Minibinder design against SUKH-1

The target was the SMI1/KNR4 family protein SUKH-1 from Actinomycetes.

Target sequence: MAFSERTRWMGASPIHGWAGLDAEQRVHSCLALIADGITASPDELLGLDERAIQQVEDDQPVRLAEAYRCFLAGAGNGAGRFLQGSDVFHPRIIGVRGIAQELLDEQGLSLADDDRVILMHQGYQFDFLRGEGADPEVWSCSEGEVPERRYARFTDWLRANAEEQTNAWARLAPLYGKV

Starting binder: MELPSFDWDELRELLEEARRSGDEEAREAKREYIRRAVAAGSFERYYLVHAEAYRDLSERIRRLRR

The two are predicted to dock like this:
Amino acid sequence: MAFSERTRWMGASPIHGWAGLDAEQRVHSCLALIADGITASPDELLGLDERAIQQVEDDQPVRLAEAYRCFLAGAGNGAGRFLQGSDVFHPRIIGVRGIAQELLDEQGLSLADDDRVILMHQGYQFDFLRGEGADPEVWSCSEGEVPERRYARFTDWLRANAEEQTNAWARLAPLYGKV
Amino acid sequence: MELPSFDWDELRELLEEARRSGDEEAREAKREYIRRAVAAGSFERYYLVHAEAYRDLSERIRRLRR
Repeated sequence: MAFSERTRWMGASPIHGWAGLDAEQRVHSCLALIADGITASPDELLGLDERAIQQVEDDQPVRLAEAYRCFLAGAGNGAGRFLQGSDVFHPRIIGVRGIAQELLDEQGLSLADDDRVILMHQGYQFDFLRGEGADPEVWSCSEGEVPERRYARFTDWLRANAEEQTNAWARLAPLYGKV
Repeated sequence: MELPSFDWDELRELLEEARRSGDEEAREAKREYIRRAVAAGSFERYYLVHAEAYRDLSERIRRLRR
């Protein structure tokens, strides 16, 4: 019997009931989406223990947002192919705030006192949380440009990345061995 | 057809080397890579075109190491 692998023609299915989920439920739903067997298997979601989360927090100017801590607890040590090529996971996430500040220094700009950097891609693009609350807004900056607000909440940032990358891997994975 | 393989850590090292270089050719090589990566517009497109952009960056930086 021939086995065939289904390729998605559209993006990943929407997370049902998203607007009604609290921040922790949103994070868990995104992790479940990521664990699709292609982007990551369930056992490739590697969480951080409290000691490692504290190391991440100590590298930032203020306490981590609750939603971001939830992500770190669920996948902060790895998530298969998810966000591959970016510094998001322990230990590489430690020190990236300093790199982000160096990039802004070249523009005569500074991170605000409550900016917590959550992603650095290849030393030229970074994302950071700004503001108080459990699920704060996300800003983005590329080398040579001014930071721009991109998402109202961390959980929106996480969902957008989870959907884009799972859709991409669903299309990319079948190309291996097709010719 | 197989997708090209590449090393994310090597890319980081090449970009960091170019950033710190006193040679304008190296800094321009980095800027060109970033322009191509940003112009891709999506993760899927970026991944598919990355190998060409990476190869061009690698060749330009390695020439300067000699």

Every structure and every effect on binding described here was computed by a predictive model, and none was measured.

1. The first mutant combined L11→E, R12→V and E44→K, and predicted affinity fell sharply. It could not be placed reliably on the target. In the starting binder, L11 and R12 on helix 1 had both touched target Q122, R12 had formed a salt bridge with target D87, and E44 on helix 3 had formed one with target R171. Removing one charge and reversing the other may have broken both pairs.

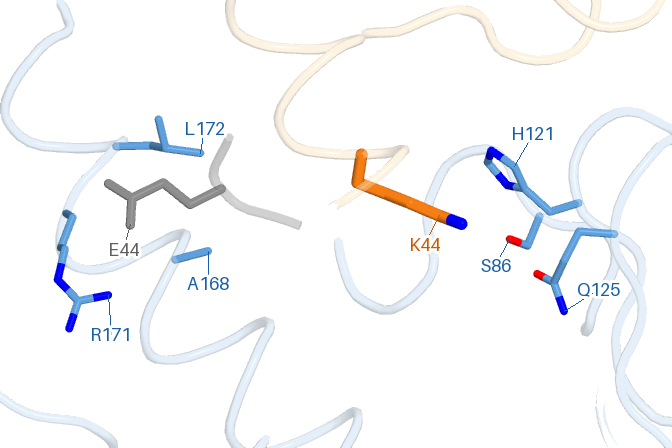
E44→K overlaid on the earlier pose near target A168, R171 and L172, with the old side chain gray, the new one orange and target residues blue. The close-ups each come from a single predicted structure, whose polar contacts are dashed; the discussion ignores those that don't recur across predictions.

2. With R12→A, K30→I and E44→I, the mutant scored far below the starting binder. Again no dependable pose emerged. The three original residues, spread over the three helices, had paired with target D87, E143 and R171 respectively. Nonpolar side chains cannot make salt bridges, a likely cause, though the swaps could not be judged separately.

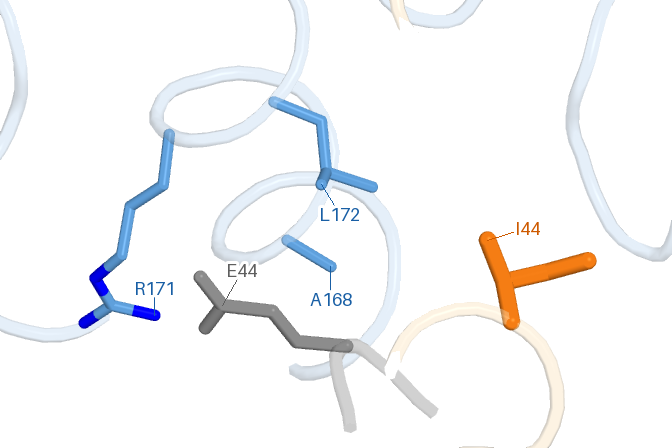
E44→I overlaid on the earlier pose, beside target A168, R171 and L172.

3. L3→F, L15→F and I34→M together made the modelled interface deteriorate badly. In the binder's N-terminal loop, the new ring kept the leucine's contacts with target L172 and Y176 and also reached R81, W169, A173 and K178. Binder F15 and M34 lay against target Y124, as their predecessors had. The longer list of contacts did not explain the loss.

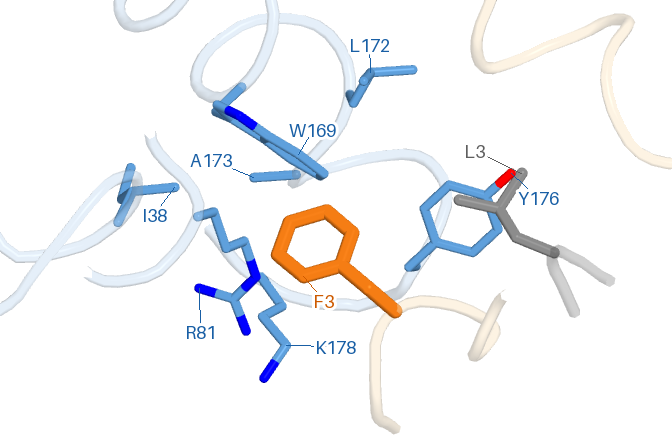
L3→F among target W169, L172, A173 and Y176, with the old binder overlaid on the new pose.

4. The single swap Y46→H lowered predicted affinity. On helix 3, the tyrosine had rested against target H121 and hydrogen-bonded to it, whereas the shorter histidine only grazed target H121 and Y124. The salt bridge from binder R19 to target E106 also disappeared. In this mutant, the smaller ring seemed to sit too loosely to replace the tyrosine.

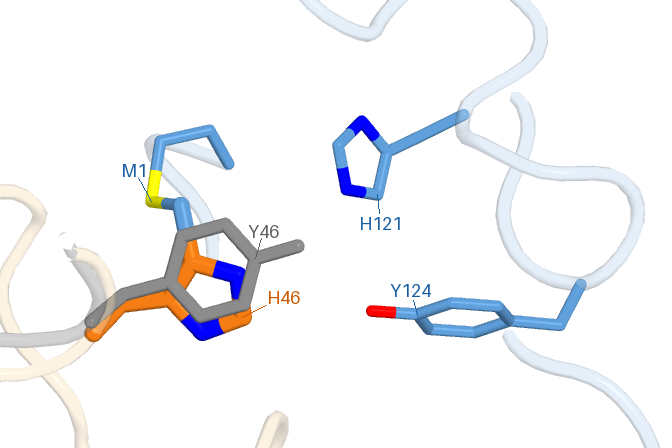
Y46→H with target M1, H121 and Y124.

5. R45→E raised predicted affinity and became the running best. Neither residue at this helix 3 position made a lasting contact with the target, so the effect was presumably indirect, perhaps through charge or helix placement. Binder L3 gained contact with target W169, binder S5 with target Y176, and binder W8 made a backbone hydrogen bond with target Q122. Meanwhile binder Y47 and L48 came away from target L172.

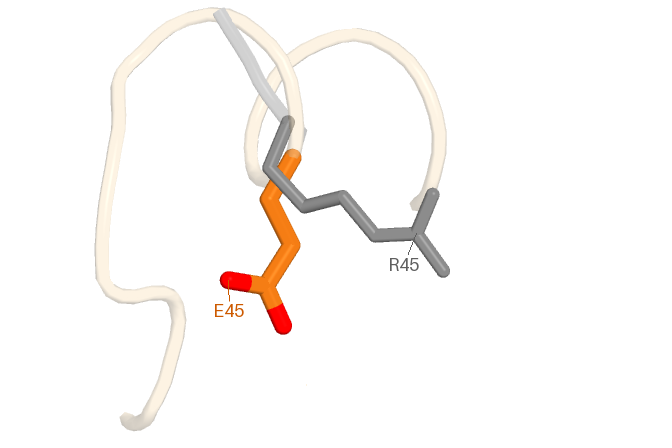
R45→E, with no target residue near enough to be drawn.

6. Three helix 1 swaps, L11→F, L15→M and R19→H, scored far below the running best. The mutant had no trustworthy pose. Both leucines had lain against target Q122, with L15 also touching target Y124, and R19 had paired with target E106. Histidine is shorter than arginine and mostly neutral, so it probably could not keep that salt bridge, although the reshaped packing may also have mattered.

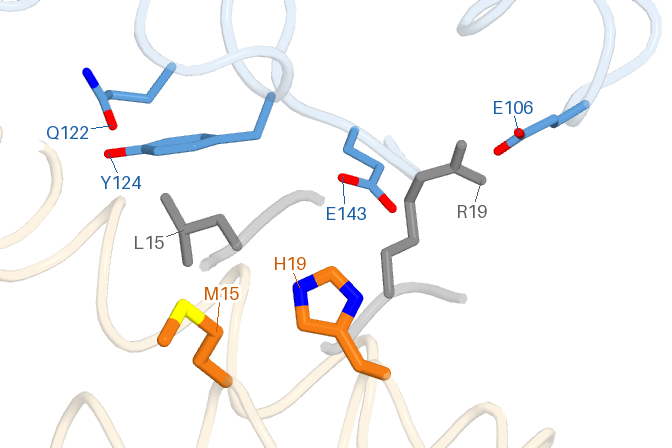
R19→H and L15→M overlaid on the earlier pose, with target E106, Q122, Y124 and E143.

7. The modelled interface deteriorated with D9→E, R12→Q and L15→V, all on helix 1. Binder D9 had formed a salt bridge with target R92, which the longer glutamate hardly reached. Q12 traded the salt bridge to target D87 for hydrogen bonds to D87 and R92. The small V15 lost target Y124 and only brushed Q122, and binder W8 let go of target H121 and Q122. Neutral hydrogen bonds apparently did not make up for two lost charge pairs and thinner packing.

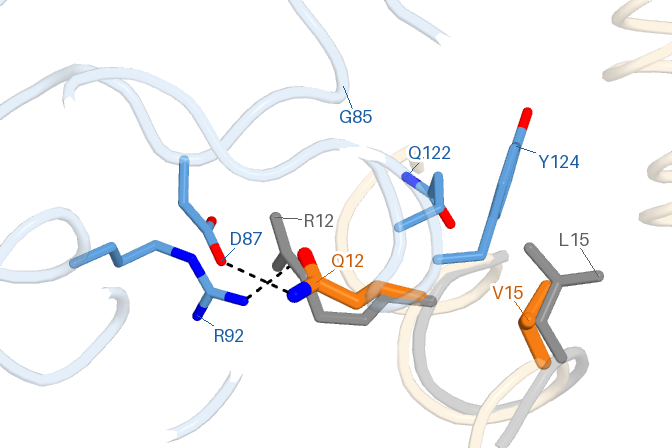
R12→Q and L15→V with target D87, R92, Q122 and Y124.

8. Predicted affinity fell steeply for S5→A, A37→F and E44→L. In the binder's loop, A5 lost the serine's contact with target Y176. On helix 2, F37 reached target H121 and Y124, where alanine had only skimmed Y124. L44 kept target L172 but gave up A168 and the salt bridge to R171, and binder W8 lost target Q122. The added aromatic packing seemed to be outweighed by these losses.

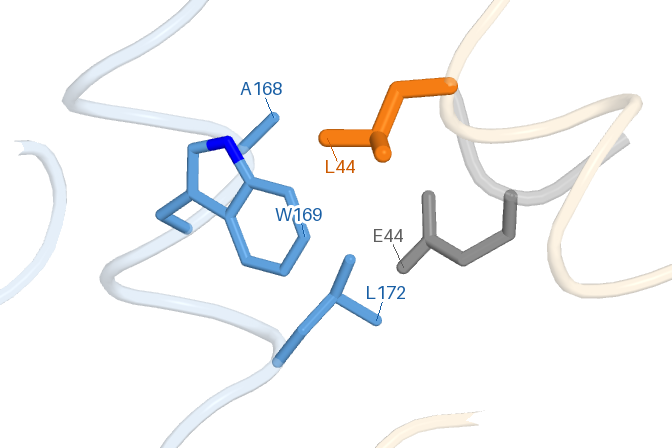
E44→L near target A168, W169 and L172, with the old binder overlaid on the new pose.

9. On its own, E44→W scored far below the running best. The tryptophan lay against target R171, L172 and L175, but it could not form the salt bridge, and the binder shifted on the target. Binder L3 lost target L175, binder S5 lost target Y176, and the backbone hydrogen bond from binder W8 to target Q122 went too. This isolated swap suggested that an acid suited the site beside R171 better than a greasy side chain, consistent with the earlier mutants at position 44.

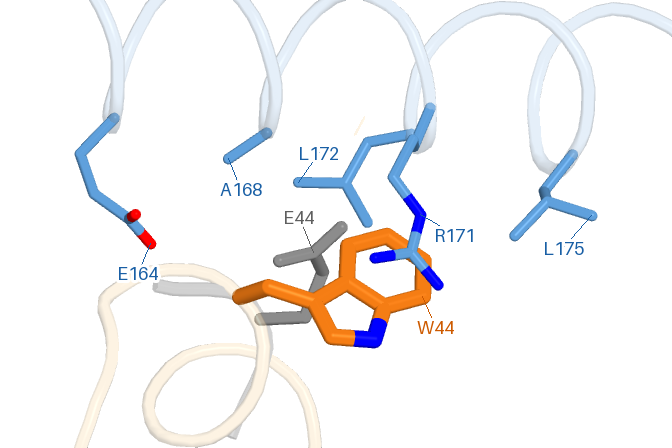
E44→W with target E164, A168, R171, L172 and L175.

10. R12→Q, I34→T and F43→D brought a large fall in predicted affinity. On helix 3, F43 had been seated among target E164, Q165, A168, W169 and L172. The aspartate retained only L172 and paired instead with target R6 and R171, while the pose moved. Q12 again hydrogen-bonded to target D87 and R92, and T34 stayed on target Y124. Replacing a well-packed ring with a charge was a plausible cause, though that swap was not tested alone.

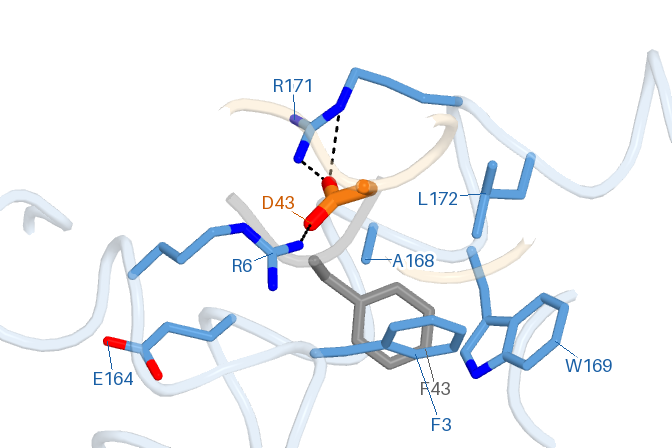
F43→D with target R6, A168, W169, R171 and L172.

11. The mutant carrying W8→Q, D9→E and F43→I scored far below the running best. No convincing pose was found. Binder W8 had spread across target Q84, G85, H121 and Q122, D9 had paired with target R92, and F43 had covered the patch around target W169. Glutamine and isoleucine offer less flat surface than these rings, so two anchors may have been weakened at once.

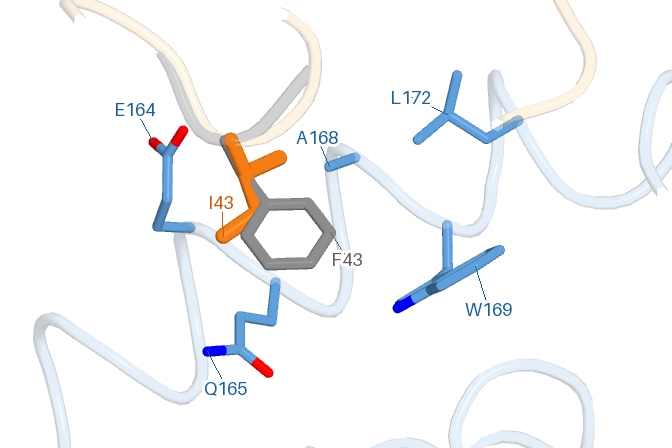
F43→I overlaid on the earlier pose, among target E164, Q165, A168, W169 and L172.

12. Y47→F, a single swap on helix 3, made the modelled interface much worse. The tyrosine had touched target W169, while the phenylalanine touched target Y176 instead, and binder L3 lost target L175. Only a hydroxyl had been removed, and it may have helped to position the ring. Y47 had hydrogen-bonded to target Y176 in the starting design but not in the running best, so the contacts did not fully explain so large an effect.

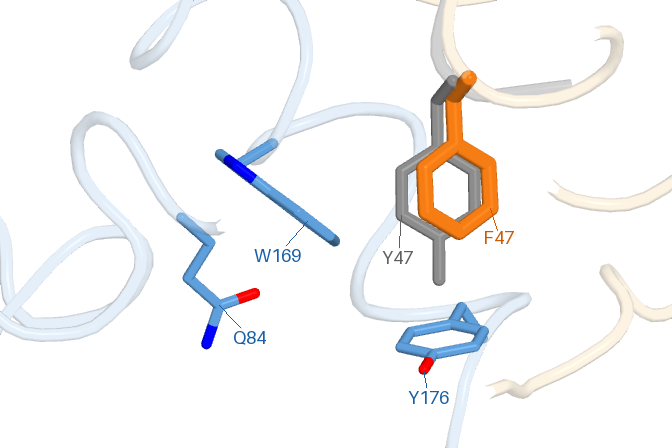
Y47→F with target Q84, W169 and Y176.

13. With E2→L, L3→G and W8→H, predicted affinity dropped far below that of the running best. Binder L3 had nestled against target W169, L172, L175 and Y176 and made a backbone hydrogen bond with L175, and glycine kept none of this. H8 still touched target Q84 and G85 but no longer H121 or Q122. Binder L2 picked up target Y176, apparently too little to offset shrinking two well-connected side chains.

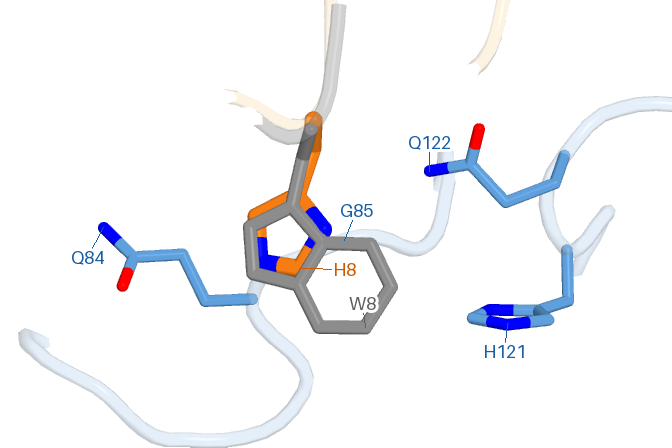
W8→H with target Q84, G85, H121 and Q122.

14. S5→T, R12→E and A37→E together scored far below the running best. The mutant's position on the target was unresolved. Binder S5 had touched target Y176, and A37 had lain just within reach of target Y124. The clearest chemical concern was at position 12, where an acid would be expected to repel target D87, the arginine's former partner, despite the positive target R92 nearby.

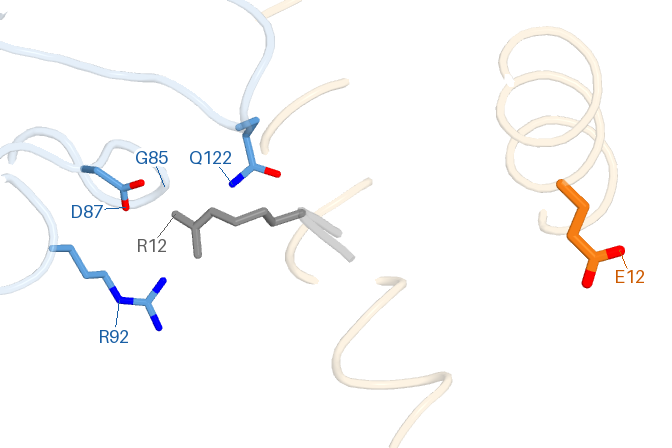
R12→E overlaid on the earlier pose, with target G85, D87, R92 and Q122.

15. The modelled interface improved with L15→F, A26→L and K30→R, and this mutant became the running best. F15 lay against target Q122 and Y124 as leucine had, and R30 on helix 2 kept the salt bridge to target E143. Position 26 made no lasting target contact before or after. Binder E44 moved away from target A168 and from the like charge of target E164, which may have helped. No swap could be credited alone, and L15→F had also been part of the much poorer third mutant.

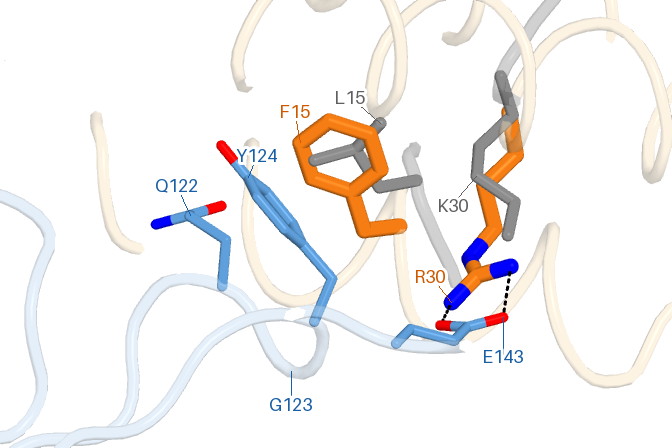
L15→F and K30→R with target Q122, G123, Y124 and E143.

16. Predicted affinity rose with E2→G, Y46→H and V49→I, and all three swaps were kept. H46 lacked the tyrosine's hydrogen bond but fitted against target M1, F3 and H121, more closely than in the fourth mutant, which suggested that its fit depended on the surrounding sequence. G2 made only glancing contacts, and I49, like the valine, had no steady ones. Binder L3 gained a backbone hydrogen bond with target G177, perhaps allowed by the flexible glycine next door. Binder V38 reached target Y124 as binder F15 left it. The individual contributions remained unresolved.

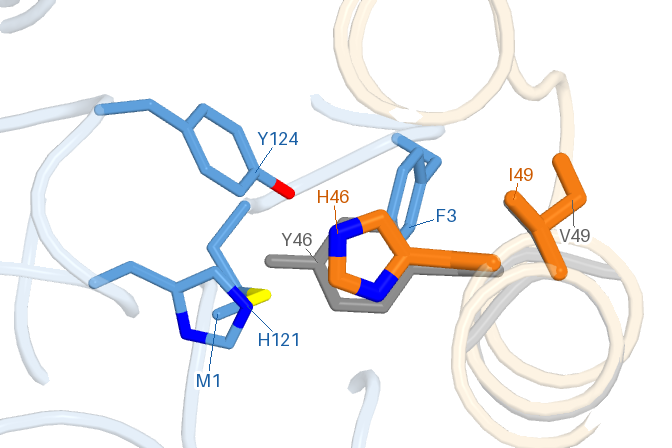
Y46→H and V49→I with target M1, F3, H121 and Y124.

That mutant was the overall best, with a confidently modelled interface and a predicted affinity far above the start. It carried E2→G, L15→F, A26→L, K30→R, R45→E, Y46→H and V49→I.

Final binder: MGLPSFDWDELRELFEEARRSGDEELREARREYIRRAVAAGSFEEHYLIHAEAYRDLSERIRRLRR

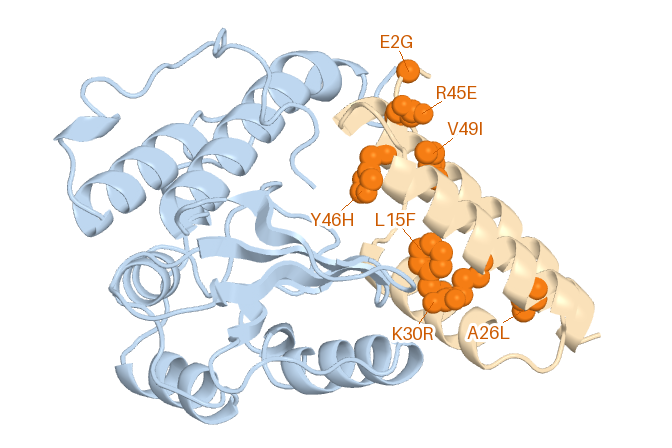
The whole final complex, with the target pale blue, the binder pale orange and side chains that differ from the start as orange spheres.

For this target, the predictions favored hydrophobic anchors supported by matched charges. Binder L3 and F43 covered the patch around target W169 and L172, with the binder's loop backbone bonding to target L175 and G177. The large ring of binder W8 spanned target Q84, G85, H121 and Q122. Nonpolar side chains at binder 11 and 15 met target Q122, those at 34 and 38 met target Y124, and binder H46 and H50 met target H121. The favored charges were aspartate at binder 9 and arginine at 12, 19 and 30, facing target R92, D87, E106 and E143 respectively.

Single swaps supported glutamate at binder 45, glutamate over tryptophan at 44 and tyrosine over phenylalanine at 47, although the final model showed neither the salt bridge from E44 nor a steady contact for Y47. Mostly on the evidence of combined swaps, the predictions argued against shrinking the anchors, neutralizing or reversing the paired charges, and adding bulk at binder 3, 37 or 44 merely to touch more of the target.